The target is an ArsR family transcriptional regulator from Thermococcus.

Target sequence: MKSIRVMKALEDGPKTIEEIAETTKLPKMEVRRYLLRFLEQGKIESYQKDGKLFWKIREKDEAEEEFKYI

Starting nanobody binder, numbered sequentially along the chain: DVQLVESGGGLVQPGGSLRLSCAASGRTFSTNSMGWFRQAPGKEREFVVAINSDGSTIDAVSLEGRFTISRDNAKNTVYLQINSLRPEDTAVYYCASDDTGYLHLLRYELWYQYWGQGTLVTVSS

This is the structural model for those sequences.
Amino acid sequence: MKSIRVMKALEDGPKTIEEIAETTKLPKMEVRRYLLRFLEQGKIESYQKDGKLFWKIREKDEAEEEFKYI
Amino acid sequence: DVQLVESGGGLVQPGGSLRLSCAASGRTFSTNSMGWFRQAPGKEREFVVAINSDGSTIDAVSLEGRFTISRDNAKNTVYLQINSLRPEDTAVYYCASDDTGYLHLLRYELWYQYWGQGTLVTVSS
């Protein structure tokens, strides 16, 4: 239930952990635990922008999709 | 929010020493965990040393204790003291911060929410 709230918070775009915690009304430490689990599962990825760490839902590689249909 | 600015990088001779500074903006600096990472040309970013909010520290064993972190809460600044510099220490050094911390987890770069832009250290020869 709580993990689903974290994943849903990312559906409308990349977010920082503070934004996810605020959206989900979950403590930052709990949010971090879910994010690291989703990262290990390959469902999300992270990147840095403007001195901050962001999280986003992982999208399939465009080359992978093209190879699949060749 | 926290902004981090590294300084003190430059050109140094092998065997020398250098102190890097990381100035943090924010009212909660004394409760933050702080870490130093580095990225050499063509390599992935690696952990150097970190300090938890309680003052406890952890360093990368492979660096043989040549890297020491310290904290000055009055100046909102952490320092990286680098001793016995080697050409292999040439890298961009990054400061990172998070308002939560668990000492052995501070080795992982994904623990840190805030990052500086980096300062270049070049060890010539």

Every structure and outcome here is a computed prediction, with no binding measurement behind it.

## Variant 1

How would Asn32→Tyr/Trp111→Met/Gln113→Gly in the binder change the interaction? Asn32, in CDR1, makes no steady contact. In CDR3, Trp111 packs on target Met29 and Arg32, while Gln113 packs on target Glu18 and hydrogen-bonds to the target's Leu53 backbone.

Result: It is predicted to strengthen it, and this variant becomes the incumbent, the best design so far. Met111 keeps the packing and a backbone hydrogen bond to target Arg32, Gly113 keeps the backbone pairing with Leu53, and Tyr32 stays off the interface. Binder Tyr114 and Trp115 gain packing on target Glu18 and Gly51, respectively. Smaller side chains may let the loop settle closer, but no single mutation can be credited.

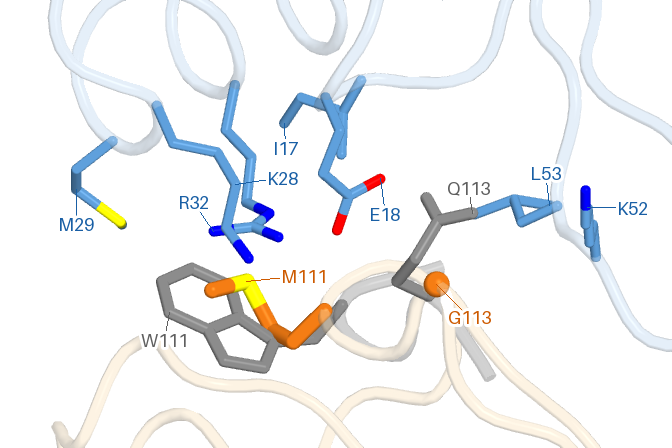
Gln113→Gly and Trp111→Met near target Glu18, Met29, Arg32 and Leu53, with old side chains gray, new ones orange and target residues blue. Only one of the repeated predictions is pictured each time, with dashes for its possible hydrogen bonds; the discussion ignores those that don't recur across predictions.

## Variant 2

How would binding shift with Leu110→Asp/Met111→Phe/Gly113→Gln? In the incumbent, Leu110 packs on target Leu36, Leu53 and Trp55, Met111 lies against target Arg32, and Gly113 pairs with the target's Leu53 backbone.

Result: It would likely weaken sharply, and no reliable complex is modelled. Burying a charged aspartate in a hydrophobic patch is a plausible cause, though the other mutations may contribute.

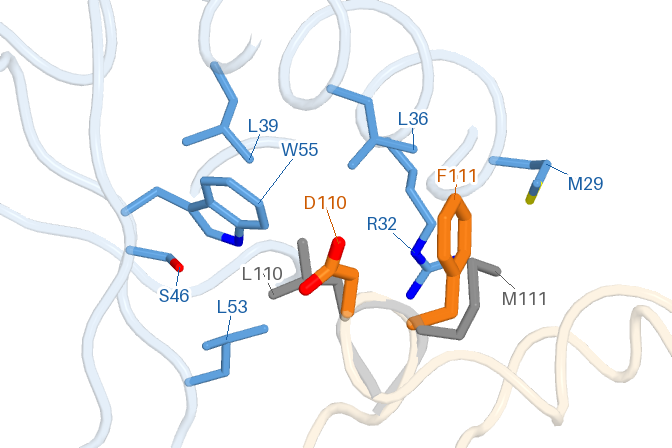
Leu110→Asp and Met111→Phe laid onto the incumbent's pose, near target Arg32, Leu36, Leu53 and Trp55.

## Variant 3

Is Leu110→Asp/Gly113→Gln deleterious to binding? The same hydrophobic contact and backbone pairing are involved, but binder Met111 is retained.

Result: Yes, it is predicted to be severely deleterious, again without a dependable pose. The loss therefore does not require Phe111. Since the starting binder accommodates Gln113, Asp110 is the likelier cause.

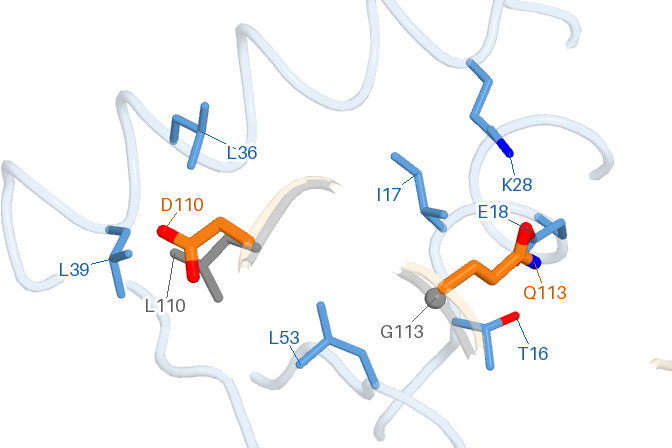
Leu110→Asp and Gly113→Gln laid onto the incumbent's pose, near target Glu18, Leu36 and Leu53.

## Variant 4

Does Asp99→Lys/Leu105→Tyr/Tyr114→Phe make a better, worse or equivalent binder? In CDR3, Asp99 forms a salt bridge with target Lys28, Leu105 grazes target Met29, and Tyr114 packs on target Glu18 and Lys52.

Result: A far worse binder is predicted, with no settled placement. Lys99 would put a positive charge beside target Lys28, probably turning attraction into repulsion, although its effect is not isolated.

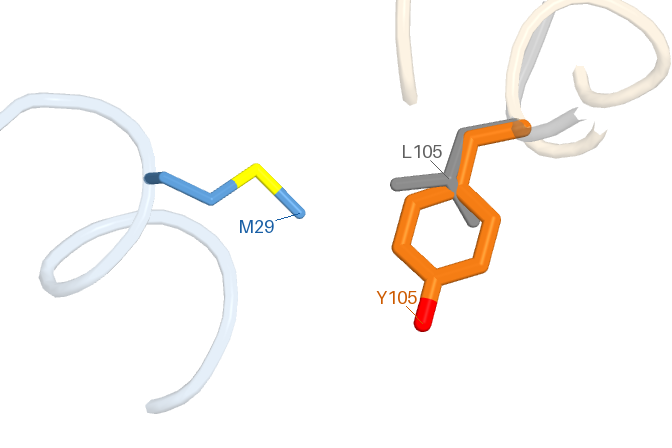
Leu105→Tyr laid onto the incumbent's pose, beside target Met29.

## Variant 5

Is Tyr112→Leu a help, a hindrance or neither? This CDR3 tyrosine only brushes target Leu53.

Result: A major predicted hindrance, leaving the binding pose uncertain. So light a contact does not explain the loss. The tyrosine may instead support the shape of CDR3 in a way leucine cannot.

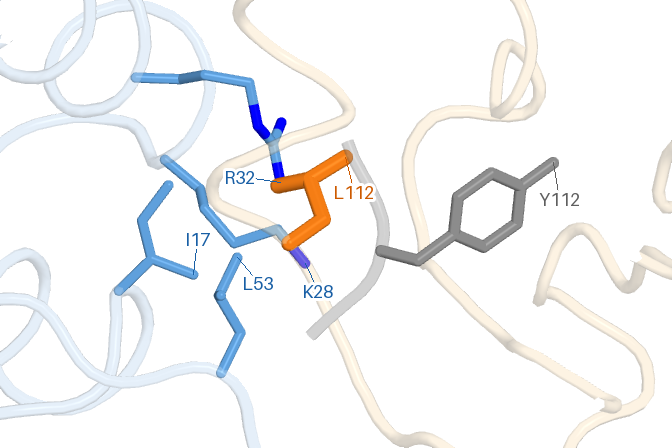
Tyr112→Leu laid onto the incumbent's pose, near target Ile17, Lys28, Arg32 and Leu53.

## Variant 6

Would Tyr108→His be a gain or a loss for binding? Tyr108, in CDR3, has no lasting contact with the target.

Result: Neither is predicted, and the incumbent stays. His108 also sits clear of the target, which probably explains the tolerance. Binder Trp115 loses its packing on target Gly51 at no evident cost.

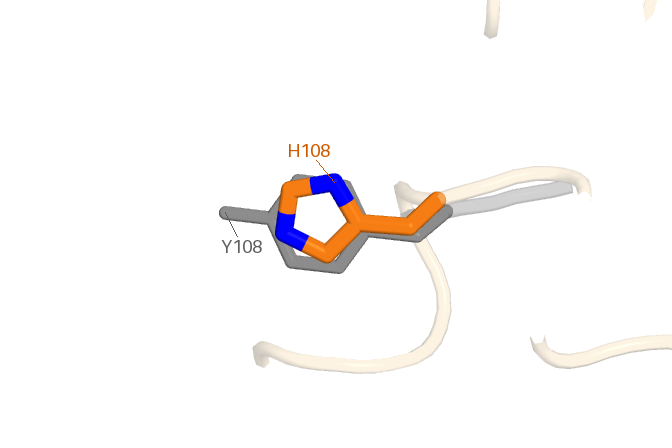
Tyr108→His, with no target residue close enough to draw.

## Variant 7

How would Leu105→Met change the interaction? Binder Leu105 has only a glancing contact with target Met29.

Result: It likely wouldn't change it, and the mutation is not kept. Met105 makes no steady contact, suggesting a peripheral position. Some contacts elsewhere also lapse, including the hydrogen bond from framework Arg45 to target Gln48.

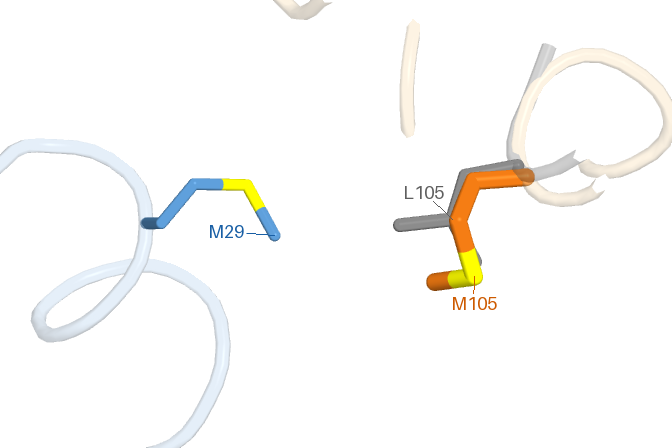
Leu105→Met beside target Met29.

## Variant 8

How would binding shift with Asp98→Leu/Leu105→Arg/Tyr114→Leu? CDR3's Asp98 forms salt bridges with target Lys28 and Arg32, though it also lies near the like-charged target Glu18. Leu105 skims target Met29, and Tyr114 rests on target Glu18 and Lys52.

Result: It is expected to weaken greatly, and no credible pose emerges. Removing an acid and adding an arginine plausibly suits this basic surface poorly. Losing the Tyr114 ring may matter too.

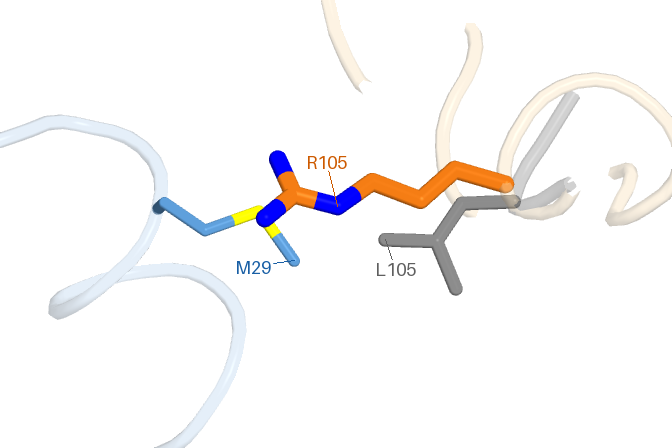
Leu105→Arg laid onto the incumbent's pose, beside target Met29.

## Variant 9

Is Thr100→Ala/Tyr108→His deleterious to binding? In CDR3, Thr100 hydrogen-bonds to target Arg32, while Tyr108 makes no steady contact.

Result: No, it is predicted to be advantageous, and this becomes the incumbent. Ala100 gives up the hydrogen bond, but His108 now packs on target Leu36. Binder Leu110 trades its contact with target Leu53 for packing and a backbone hydrogen bond to target Arg32, and framework Gly116 bonds through its backbone to target Gln48. Since His108 alone is neutral, Ala100 or the pairing seems responsible, perhaps by freeing Arg32 to engage the loop differently.

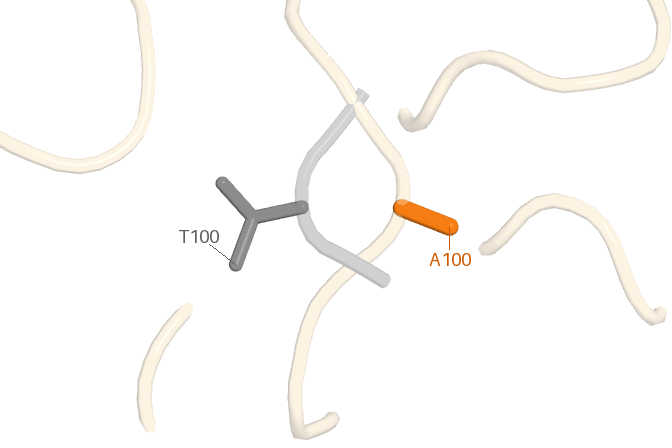
Thr100→Ala with the old binder laid onto the new pose and no target residue close enough to draw.

## Variant 10

Does Asp99→Asn/Leu105→Ile/Tyr114→Leu make a better, worse or equivalent binder? Asp99 pairs with target Lys28, Leu105 lightly touches target Met29, and Tyr114 packs on target Lys52.

Result: A much worse binder is predicted. Asn99 only grazes Lys28, Ile105 has no steady contact, and Leu114 merely brushes target Gly51. Binder Asp1 also loses its salt bridge to Lys52. The lost charge pairs and aromatic packing could both contribute.

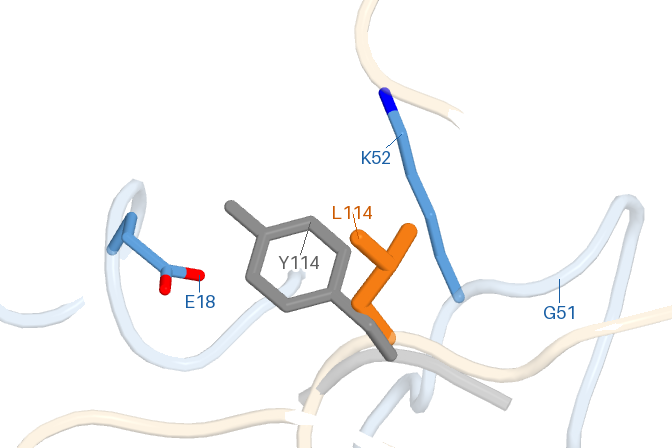
Tyr114→Leu near target Glu18, Gly51 and Lys52.

## Variant 11

Is Asp98→His/His108→Trp a help, a hindrance or neither? Asp98 bridges to target Lys28 and Arg32, and His108 lies against target Leu36.

Result: A large predicted hindrance, with no trustworthy pose. Mostly uncharged histidine is unlikely to replace the acid's salt bridges, and tryptophan may crowd position 108. The two effects cannot be separated.

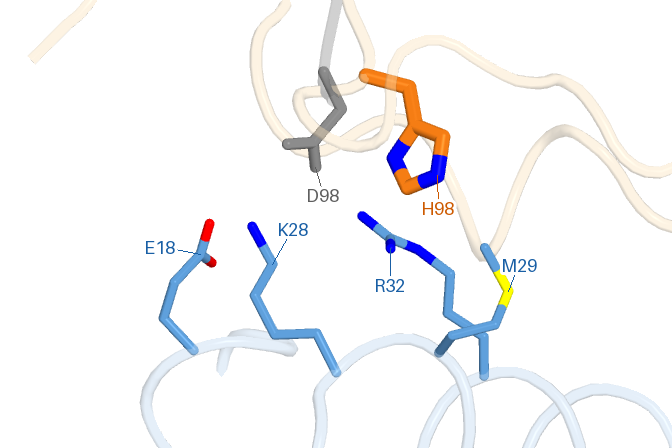
Asp98→His laid onto the incumbent's pose, near target Glu18, Lys28, Met29 and Arg32.

## Variant 12

Would Tyr112→Arg/Gly113→Asn be a gain or a loss? Tyr112 has slight contact with target Leu53, whose backbone pairs with that of Gly113.

Result: A heavy predicted loss, without a well-defined complex. As with Leu112, removing the tyrosine may unsettle the loop. A side chain at 113 could add strain.

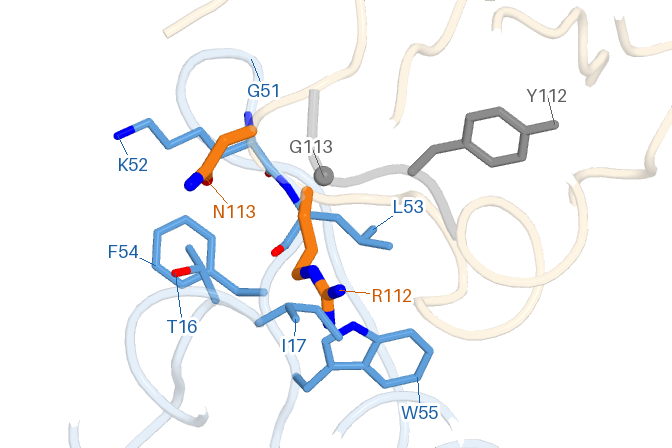
Tyr112→Arg and Gly113→Asn laid onto the incumbent's pose, near target Ile17, Lys52, Leu53 and Trp55.

## Variant 13

How would Tyr102→Gly/Glu109→Ser/Tyr112→Lys change the interaction? Within CDR3, Tyr102 has no steady contact, Glu109 grazes target Ser46 and Leu53, and Tyr112 brushes the same leucine.

Result: It is predicted to weaken it drastically, and the binder finds no consistent position. These faint contacts do not account for that. Losing Tyr112 is again suspect, while Gly102 may loosen the loop.

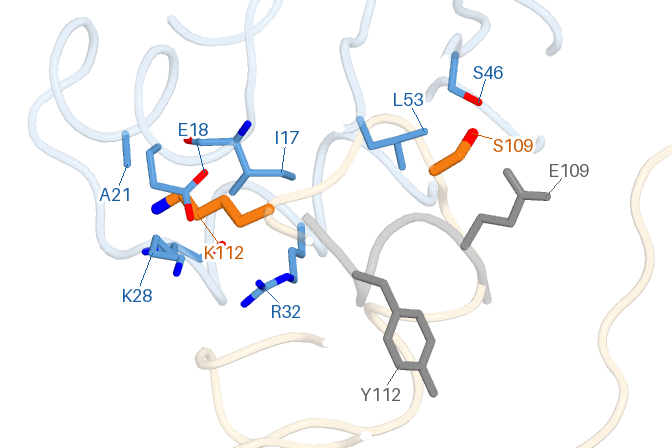
Glu109→Ser and Tyr112→Lys laid onto the incumbent's pose, near target Lys28, Arg32, Ser46 and Leu53.

## Variant 14

How would binding shift with Met111→Tyr/Gly113→Asp? Met111 now packs on target Met29 and Arg32, and Gly113 hydrogen-bonds to the target's Leu53 backbone.

Result: It would likely weaken a great deal. Yet Asp113 keeps the backbone bond, packs on target Ile17 and forms salt bridges with target Lys28 and Arg32, while Tyr111 packs on Arg32 and target Leu36. The Met29 contact disappears, as does binder Leu110's hold on Arg32. Those losses, or crowding of acids near binder Asp98, may outweigh the new salt bridges, but the contacts leave this unresolved.

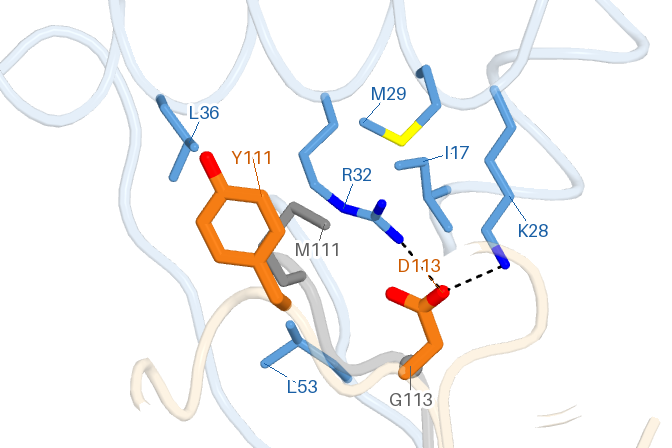
Met111→Tyr and Gly113→Asp near target Ile17, Lys28, Arg32, Leu36 and Leu53.

## Variant 15

Is Leu110→Val deleterious to binding? Leu110 packs on target Arg32, Leu36 and Trp55, and makes a backbone hydrogen bond to Arg32.

Result: No, it is predicted to be advantageous, giving a new incumbent. Val110 keeps those contacts and adds packing on target Leu35. This lone mutation suggests that a shorter, branched hydrophobic side chain fits the patch more snugly.

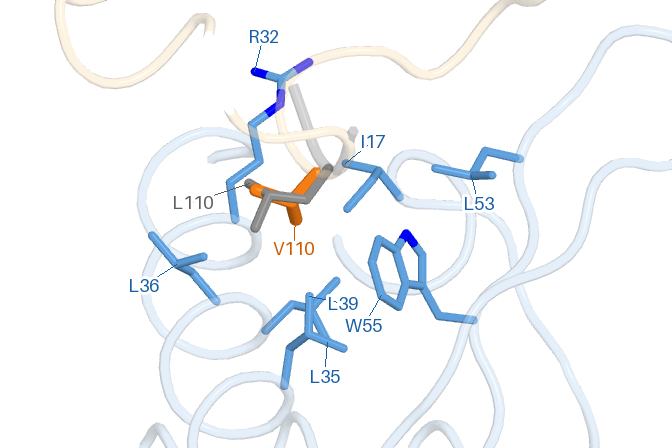
Leu110→Val among target Arg32, Leu35, Leu36, Leu53 and Trp55.

## Variant 16

Does Asn52→Thr/Arg107→Glu make a better, worse or equivalent binder? Neither Asn52 in CDR2 nor Arg107 in CDR3 steadily touches the target.

Result: An equivalent binder is predicted, so the incumbent stands. Both new residues remain off the interface, probably why even a charge reversal is tolerated. Binder Asp99 gains a salt bridge to target Arg32 without clear benefit.

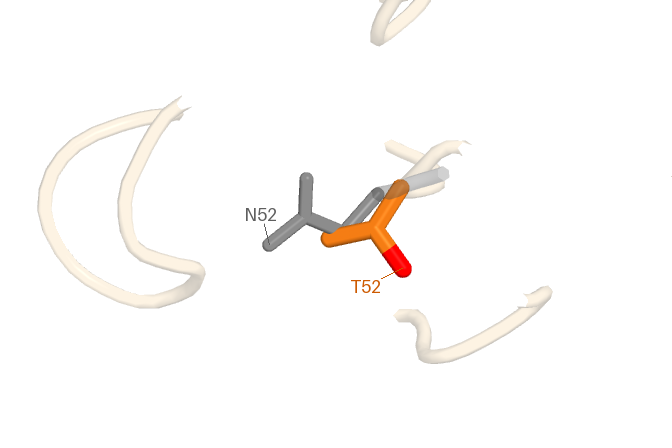
Asn52→Thr, with no target residue close enough to draw.

## Variant 17

Is Tyr102→Phe a help, a hindrance or neither? Binder Tyr102 now just reaches target Arg33.

Result: Neither, by prediction, and tyrosine stays. Phe102 makes no lasting contact, so the hydroxyl appears to contribute little.

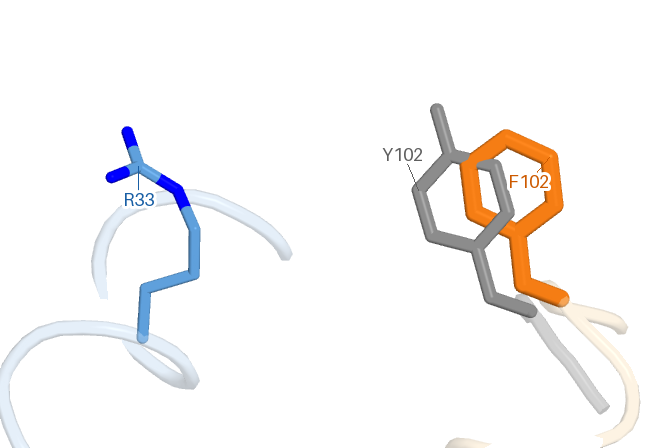
Tyr102→Phe near target Arg33.

## Variant 18

Would Asp99→Glu be a gain or a loss? Binder Asp99 forms a salt bridge with target Lys28.

Result: Neither is expected, and aspartate is retained. Glu99 preserves the bridge, although binder Asp98 loses its own to Lys28. Charge seems to matter more than length here.

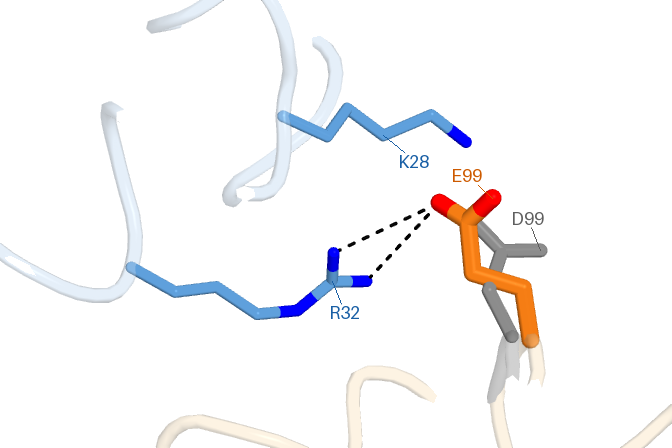
Asp99→Glu near target Lys28 and Arg32.

## Variant 19

How would Gly101→Ser/Leu105→Phe/Tyr112→His change the interaction? In CDR3, Gly101 skims target Met29, Leu105 has no steady contact, and Tyr112 grazes target Leu53.

Result: It is predicted to weaken it severely, with no convincing pose. Direct contacts offer little explanation. Histidine may fail to replace tyrosine's support of the loop, though Ser101 or Phe105 could also disturb it.

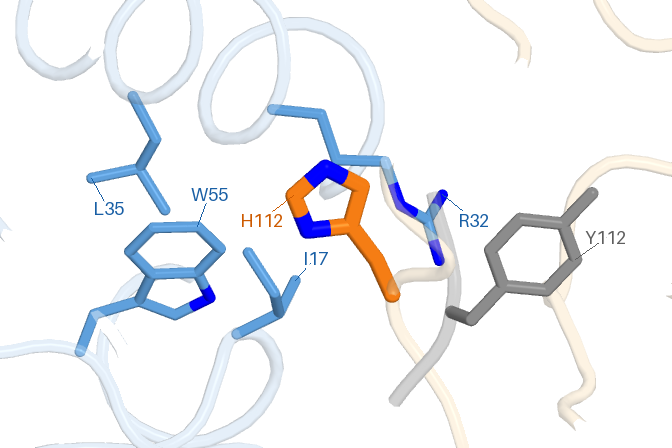
Tyr112→His laid onto the incumbent's pose, near target Ile17, Arg32, Leu35 and Trp55.

## What the target favors

The best design is variant 15, carrying Asn32→Tyr/Thr100→Ala/Tyr108→His/Leu110→Val/Trp111→Met/Gln113→Gly. It is predicted to bind far better than the starting nanobody, and its interface is modelled with confidence.

Final sequence: DVQLVESGGGLVQPGGSLRLSCAASGRTFSTYSMGWFRQAPGKEREFVVAINSDGSTIDAVSLEGRFTISRDNAKNTVYLQINSLRPEDTAVYYCASDDAGYLHLLRHEVMYGYWGQGTLVTVSS

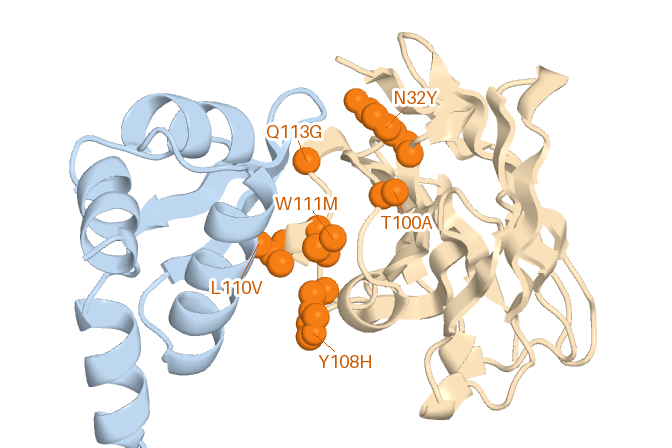
The final complex, with the target pale blue, the binder pale orange and side chains that differ from the start as orange spheres.

Against the target's helical face, the predictions favor acids at binder positions 98 and 99 to meet Lys28 and Arg32, with either aspartate or glutamate at 99. They favor a compact hydrophobic residue at 110, with valine the best tried against target Leu35, Leu36 and Trp55. Alongside it, Met111 covers target Met29 and Arg32, and His108, paired with Ala100, reaches target Leu36.

Along the target's strand and adjoining loop, they favor backbone hydrogen bonds from binder Gly113, Trp115 and Gly116 to target Leu53, Gly51 and Gln48, respectively. Binder Tyr114 packs on target Lys52 and hydrogen-bonds to target Glu18, while framework Asp1 and Arg45 engage Lys52 and Gln48.

The predictions argue for keeping Tyr112 despite its slight contact, since every variant replacing it fares far worse. They also disfavor aspartate at 110, removing the acid at 98 or 99, replacing Tyr114 and enlarging Gly113, although those warnings all come from combined mutations.